# Editing a nanobody against a CAP domain protein

A methionine in a surface loop lies at the heart of this binding site, offering a flexible, oily side chain and a backbone open to hydrogen bonding. It belongs to the target, a CAP domain-containing protein from Phytoactinopolyspora halotolerans. The binder is a nanobody of 116 residues.

Target sequence: MEDRVVELTNDERRAHGCEDLHVDDRLHQAAQSHSDDMAERNYMSHTSPEGEGPGDRAEAAGYPRWSGENIAMGYTTAEAVVEGWMKSEGHRANILNCESAAIGVGVAEGDDGIYWTQLFGYE

Starting nanobody: EVQLVESGGGLVQAGGSLRLSCAASGSISSISQMGWYRQAPGKQRVVVASIFSGGTTFYSNSVKGRFTISRDNAKNTVYLQMNSLKPEDTAVYYCWLENIDYDEYWGQGTQVTVSS

Predicted complex (target, then binder):
Amino acid sequence: MEDRVVELTNDERRAHGCEDLHVDDRLHQAAQSHSDDMAERNYMSHTSPEGEGPGDRAEAAGYPRWSGENIAMGYTTAEAVVEGWMKSEGHRANILNCESAAIGVGVAEGDDGIYWTQLFGYE
Amino acid sequence: EVQLVESGGGLVQAGGSLRLSCAASGSISSISQMGWYRQAPGKQRVVVASIFSGGTTFYSNSVKGRFTISRDNAKNTVYLQMNSLKPEDTAVYYCWLENIDYDEYWGQGTQVTVSS
Repeated sequence: MEDRVVELTNDERRAHGCEDLHVDDRLHQAAQSHSDDMAERNYMSHTSPEGEGPGDRAEAAGYPRWSGENIAMGYTTAEAVVEGWMKSEGHRANILNCESAAIGVGVAEGDDGIYWTQLFGYE
Repeated sequence: EVQLVESGGGLVQAGGSLRLSCAASGSISSISQMGWYRQAPGKQRVVVASIFSGGTTFYSNSVKGRFTISRDNAKNTVYLQMNSLKPEDTAVYYCWLENIDYDEYWGQGTQVTVSS
């Protein structure tokens, strides 16, 4: 699922004229950690209950310059989640930011549904 | 300062319906998403449903097919239509808002009680 999200994201970027994103293990670690936490504690927010945001997670994973984050819950396929993000102006803007160079994706299944995190960076 | 005011809670018998409303007011930057959380007695507050500014909706598995979230962007108001209510839906329901800067705002909550 995670690799398919990256593939579909790059398809949208190429259609818009942006270069492909490469997967960064640090962004993946940050994104996976967030999806795991959302699934475990059943919240749908960029900010954890302790107040940690995407920048805090990226920094903790050793990644210096994050550029955006998309989240979702309840989608069961990579195709559905990327389509959903592309229909939302703010989410689409993160995907189509041609200045972004790297991506990490995290997917976690919880009792309440599947949680998705897509984290971008400039490097 | 942002304020969120919930309404529409109450007591209902199992199988019944309720509609919650939440109006956002104050100094609101661009809204990214609005939604509903609930907290049952002795449990953690958990997400029920959310809706993004573009209309995309998300639901927890426990409410899919029974609850519908919608919003009126002109009024900065979010609604939760709750059908086929079960005793397990008994909780305090909190309105929640996230802006594009990831600031979060919470209402004071409204009680929903579903009797068997």

All structures and binding effects here are computed, so they are plausible estimates rather than measurements. Numbering runs sequentially along each chain and follows no antibody scheme.

At the start, the nanobody's framework meets target N42, Y43, M44 and D112. Its CDR2 loop reaches from target M44 toward Y75 and H91, while CDR3 follows target S45, H46 and T47. Each mutant is made from and compared with the reference, the best design so far.

## E104→N

Binder E104, in CDR3, forms a hydrogen bond with target S45. What happens when a shorter, neutral asparagine replaces it?

Prediction: Binding is expected to be stronger, and this mutant becomes the reference. N104 keeps the bond to target S45, so the contacts alone do not explain the gain. The shorter reach or the loss of charge may help.

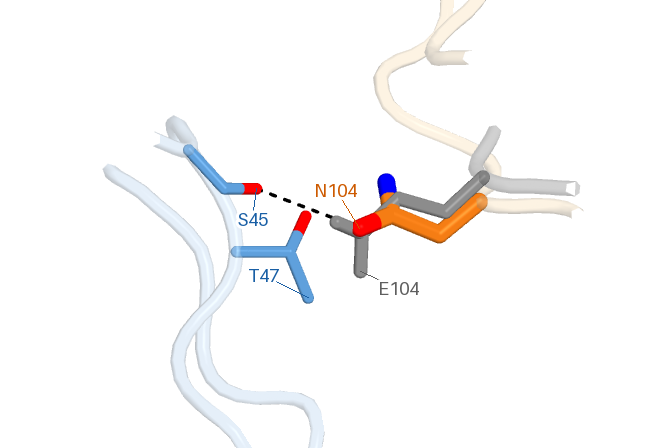
E104→N beside target S45 and T47, with the old side chain gray, the new one orange and target residues blue. The close-ups each come from a single predicted structure, whose polar contacts are dashed; the text counts only contacts that most of the models share.

## Y102→R

Binder Y102, in CDR3, rests against target H46, P54 and W66, and its backbone bonds to target T47. How does arginine compare?

Prediction: Modelled binding is weaker. R102 touches target T47 and P54 but loses H46, W66 and the backbone bond, and binder E98 also lets go of target H46. A flexible, charged chain probably covers these rings less well than tyrosine does.

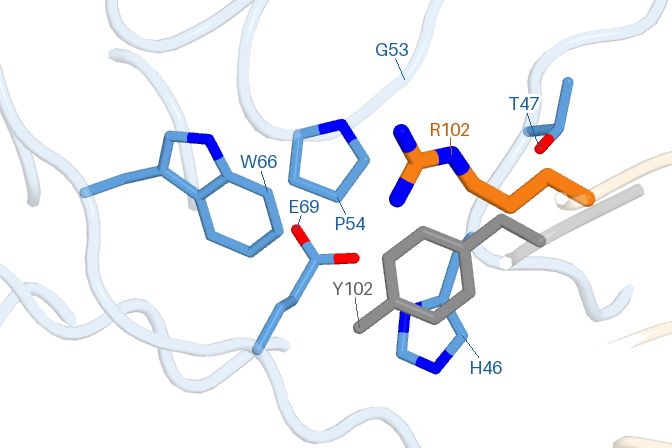
Y102→R among target H46, T47, P54 and W66.

## Q33→L and Y102→H

Binder Q33, in CDR1, bonds to the backbone of target M44, while binder Y102 lies against target H46, P54 and W66. What follows from leucine and histidine in their places?

Prediction: The pair gives far weaker predicted binding. L33 cannot make the side-chain hydrogen bond and only grazes target M44. H102 retains target H46, P54 and the T47 bond but misses W66. Either edit, or both, could be responsible.

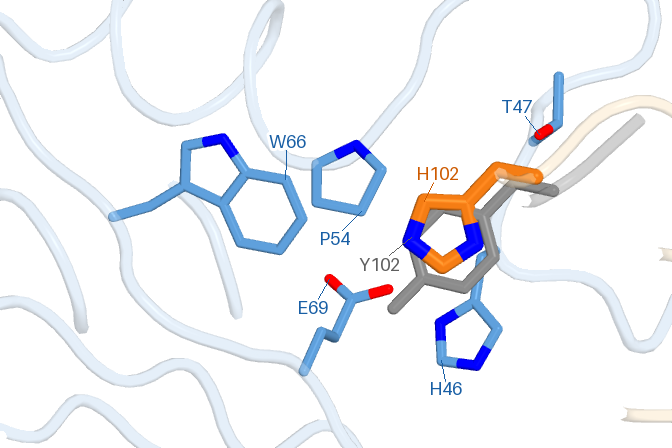
Y102→H near target H46, T47, P54 and W66.

## E98→L

Binder E98, in CDR3, leans on target H46 and hydrogen-bonds to both its backbone and target S45. What does leucine do here?

Prediction: Computed binding becomes far weaker, and no reliable bound arrangement emerges. Leucine has no side-chain oxygens to accept hydrogen bonds, which suggests that those of the glutamate anchor CDR3.

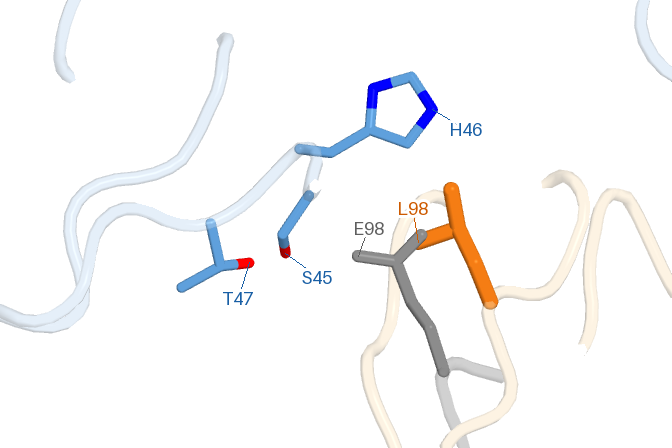
E98→L alongside target S45, H46 and T47.

## N104→F

Binder N104 shares a hydrogen bond with target S45. How does the interface respond to phenylalanine?

Prediction: Binding is predicted to be far weaker, so N104 stays. F104 settles against target T47 and the nanobody shifts. Binder F58 gains target Y43 and Y115, and binder K64 forms a salt bridge with target D112. However, binder Q33 and Y37 lose their bonds to the target M44 backbone, and Y37 leaves target Y43. The bulky ring seems to displace the binder from a more favorable seat.

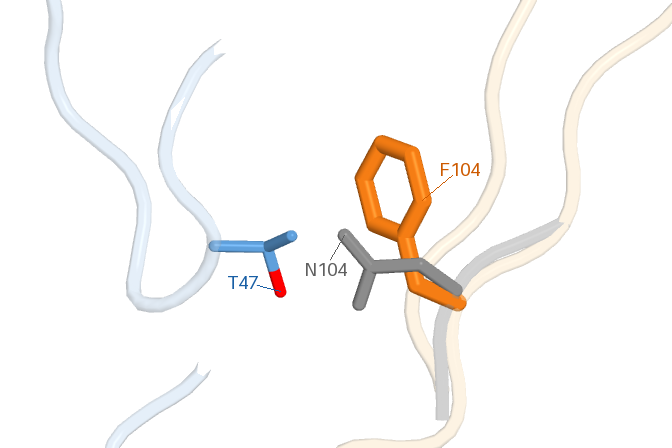
N104→F by target T47, with the old binder laid onto the new pose.

## Y102→V

The ring of binder Y102 spans target H46, P54 and W66. What is the effect of valine, which is hydrophobic but small?

Prediction: Far weaker binding is expected, with no dependable pose. Valine branches close to the backbone and probably cannot reach across the surface that tyrosine covers.

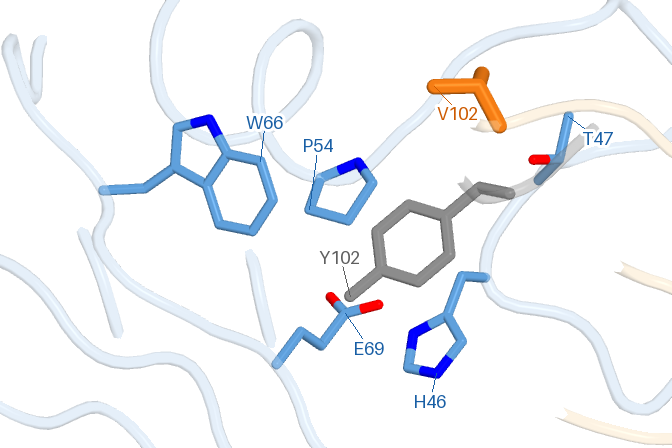
Y102→V laid onto the earlier pose, near target H46, P54 and W66.

## Y102→T and N104→D

Binder Y102 contacts target H46, P54 and W66, and binder N104 bonds to target S45. How do threonine and aspartate fare together?

Prediction: Modelled binding is far weaker, and the nanobody cannot be placed with confidence. Threonine is as short as valine, and aspartate returns a negative charge to position 104. Both are plausible costs, but this mutant cannot separate them.

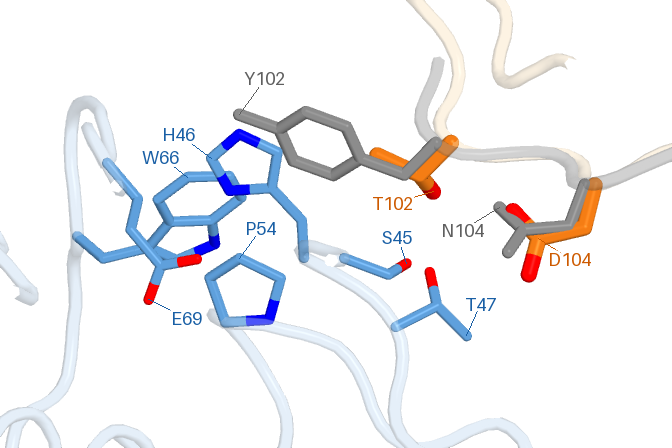
Y102→T and N104→D laid onto the earlier pose, near target S45, H46, P54 and W66.

## Y102→S

Serine keeps a hydroxyl at binder position 102 but lacks the ring that meets target H46, P54 and W66. What results?

Prediction: Predicted binding is again far weaker, and the pose is uncertain. Taken with the valine mutant, this suggests that a short side chain is inadequate here, whether polar or oily.

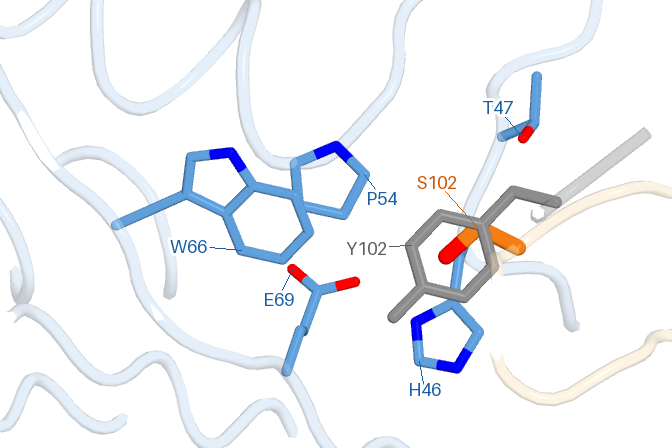
Y102→S with target H46, T47, P54 and W66.

## F52→L and F58→S

In binder CDR2, F52 touches target M44 and H91, and F58 covers target M44, A72, M73 and Y75. What happens when both rings are replaced?

Prediction: The mutant is computed to bind more weakly. L52 meets target S88, while S58 touches target M73 and bonds to its backbone. New hydrogen bonds appear elsewhere, but those from binder Q33 and K64 disappear. Neither edited residue now covers target M44, a likely cost that cannot be assigned to one edit.

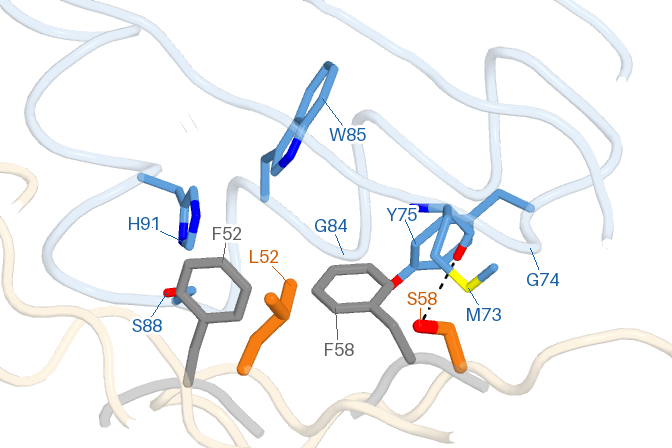
F52→L and F58→S among target M73, Y75, S88 and H91.

## T56→L

Binder T56, in CDR2, only brushes target Y75, G84 and S88. What changes with leucine?

Prediction: Stronger binding is predicted, and L56 joins N104 in the reference. The leucine nestles against target G84, W85 and S88. Its longer nonpolar side chain apparently fills space that threonine leaves open.

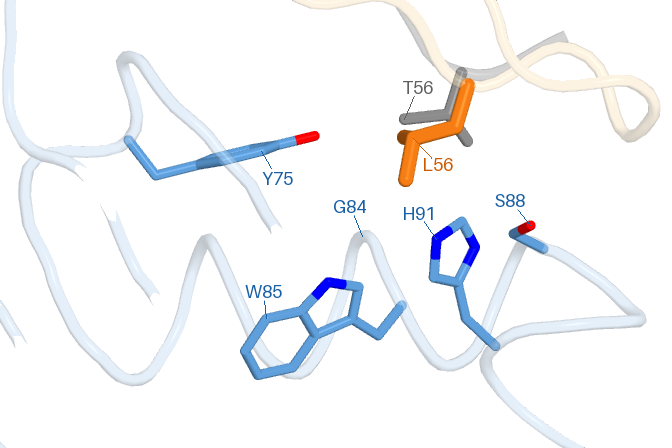
T56→L beside target Y75, G84, W85 and S88.

## F58→I and W96→Q

Binder F58 lies over target M44, A72, M73 and Y75, and binder W96, in CDR3, rests on target S45. How do isoleucine and glutamine compare with these aromatics?

Prediction: Together they strengthen modelled binding, and both enter the reference. I58 keeps target M44, A72 and M73, while Q96 makes only glancing contact with target M44. Binder L56 trades target S88 for Y75 and H91, and the backbone of binder T57 bonds to target Y75. CDR2 may be seated better, though neither edit can be credited alone.

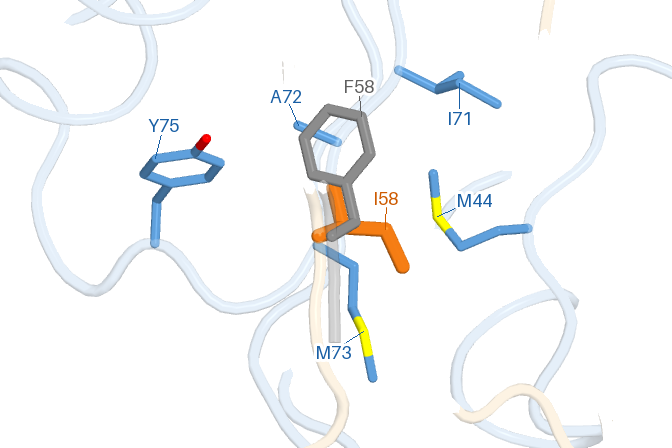
F58→I with target M44, A72, M73 and Y75.

## L56→W

Binder L56 now sits against target Y75, G84 and H91. What does the larger tryptophan do?

Prediction: Expected binding is weaker, and L56 is retained. W56 adds target A72, W85 and S88 and hydrogen-bonds to target Y75, while binder S60 and S62 gain bonds to target D112. Yet binder F52, T57 and I58 lose target I71, Y75 and A72, respectively. The large ring probably makes its contacts at the expense of its neighbors.

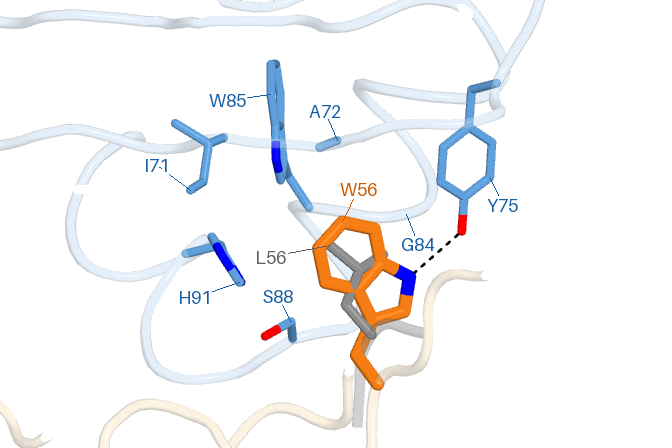
L56→W among target A72, Y75, G84, W85, S88 and H91.

## F52→Y

In the reference, binder F52 fits against target M44, I71 and H91. What comes of adding a hydroxyl to its ring?

Prediction: The edit weakens predicted binding. Y52 keeps only target H91, and binder Q33 loses its bond to the target M44 backbone. The hydroxyl may be too polar, or need too much room, beside the target's methionine and isoleucine.

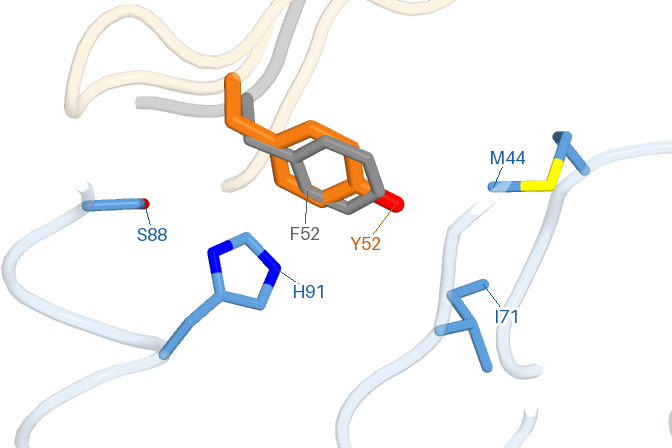
F52→Y near target M44, I71, S88 and H91.

## G54→Y and I58→M

Binder G54, in CDR2, scarcely reaches target K87, S88 and E89, while binder I58 contacts target M44, A72 and M73. What is the effect of longer side chains at both?

Prediction: Computed binding is weaker. Y54 meets target E89, and M58 adds target Y75. Binder S60 and N61 gain bonds to target D112, but binder F52, L56 and T57 lose target I71, H91 and Y75, respectively. As with L56→W, the fit of CDR2 appears disturbed, and here either edit could be the cause.

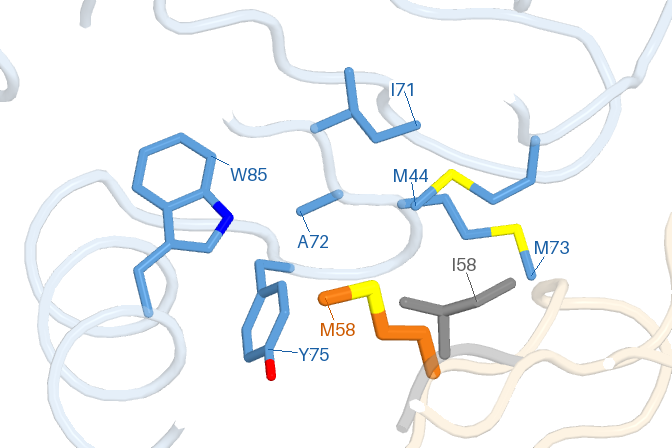
I58→M beside target M44, A72, M73 and Y75.

## F52→I and Y102→E

Binder F52 touches target M44, I71 and H91. Binder Y102 now rests on target H46 and P54, its backbone still bonded to target T47. How do isoleucine and glutamate fare?

Prediction: Binding is modelled as far weaker. I52 holds only target H91, and binder T57 loses its bond to target Y75, although binder S53 gains one to target S88. E102 keeps the tyrosine's partners but presents a charge in place of a ring. Poorer nonpolar packing at either position could account for the drop.

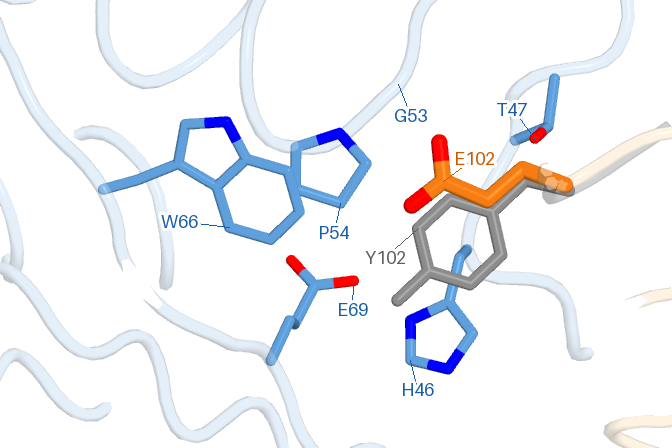
Y102→E near target H46, T47, P54 and E69.

## S32→A

Binder S32, in CDR1, lightly skims target H46. What happens without its hydroxyl?

Prediction: Expected binding is essentially unchanged, and the reference keeps S32. A32 has no lasting contact with the target, and binder I58 loses target A72 at little apparent cost. The serine's hydroxyl probably contributes little.

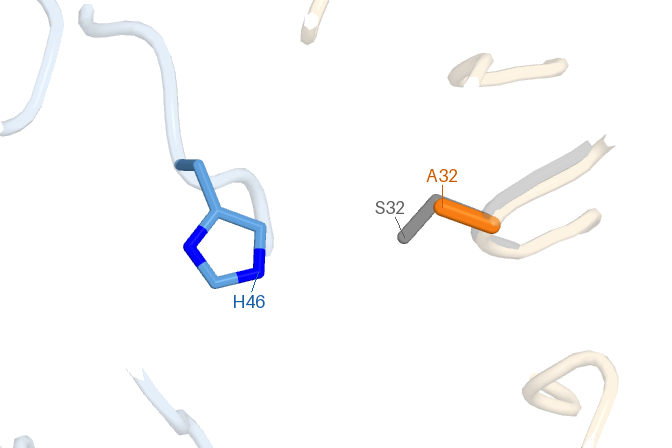
S32→A next to target H46.

## The resulting design

The best design carries T56→L, F58→I, W96→Q and E104→N. Its predicted binding is far stronger than that of the starting nanobody, and its interface is modelled with confidence.

Final nanobody: EVQLVESGGGLVQAGGSLRLSCAASGSISSISQMGWYRQAPGKQRVVVASIFSGGLTIYSNSVKGRFTISRDNAKNTVYLQMNSLKPEDTAVYYCQLENIDYDNYWGQGTQVTVSS

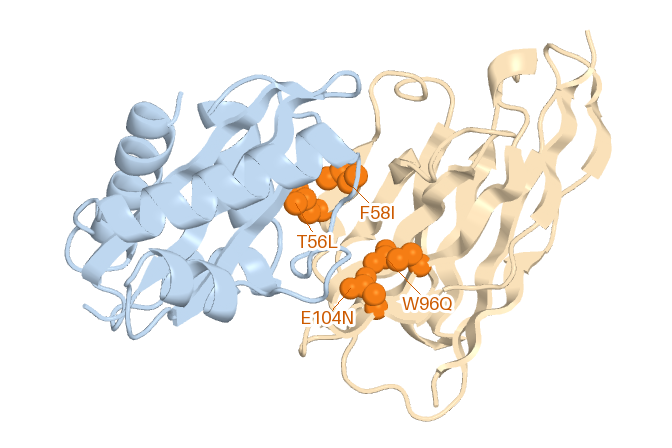
The whole final complex, with the target pale blue, the binder pale orange and side chains that differ from the start as orange spheres.

## What this target wants from a binder

Along target S45, H46 and T47, the predictions favor hydrogen-bonding side chains in CDR3: glutamate at binder position 98 and asparagine at 104. They also favor tyrosine at binder position 102, whose broad ring lies against target H46 and P54.

Around target M44, I71, M73, Y75 and H91, they favor nonpolar CDR2 side chains of fitting size: phenylalanine at 52, leucine at 56 and isoleucine at 58, the last supported only in combination with binder Q96. This arrangement lets the backbone of binder T57 bond to target Y75. Binder Q33 and Y37 hold the target M44 backbone, and framework V47, N61 and K64 bond to target N42, D112 and G74, although no mutant tests the framework directly.

The predictions argue against short side chains or arginine at binder position 102, hydrophobic replacements at 98 and 104, an added hydroxyl at 52 and tryptophan at 56. They favor filling open space only as far as neighboring residues can keep their own contacts.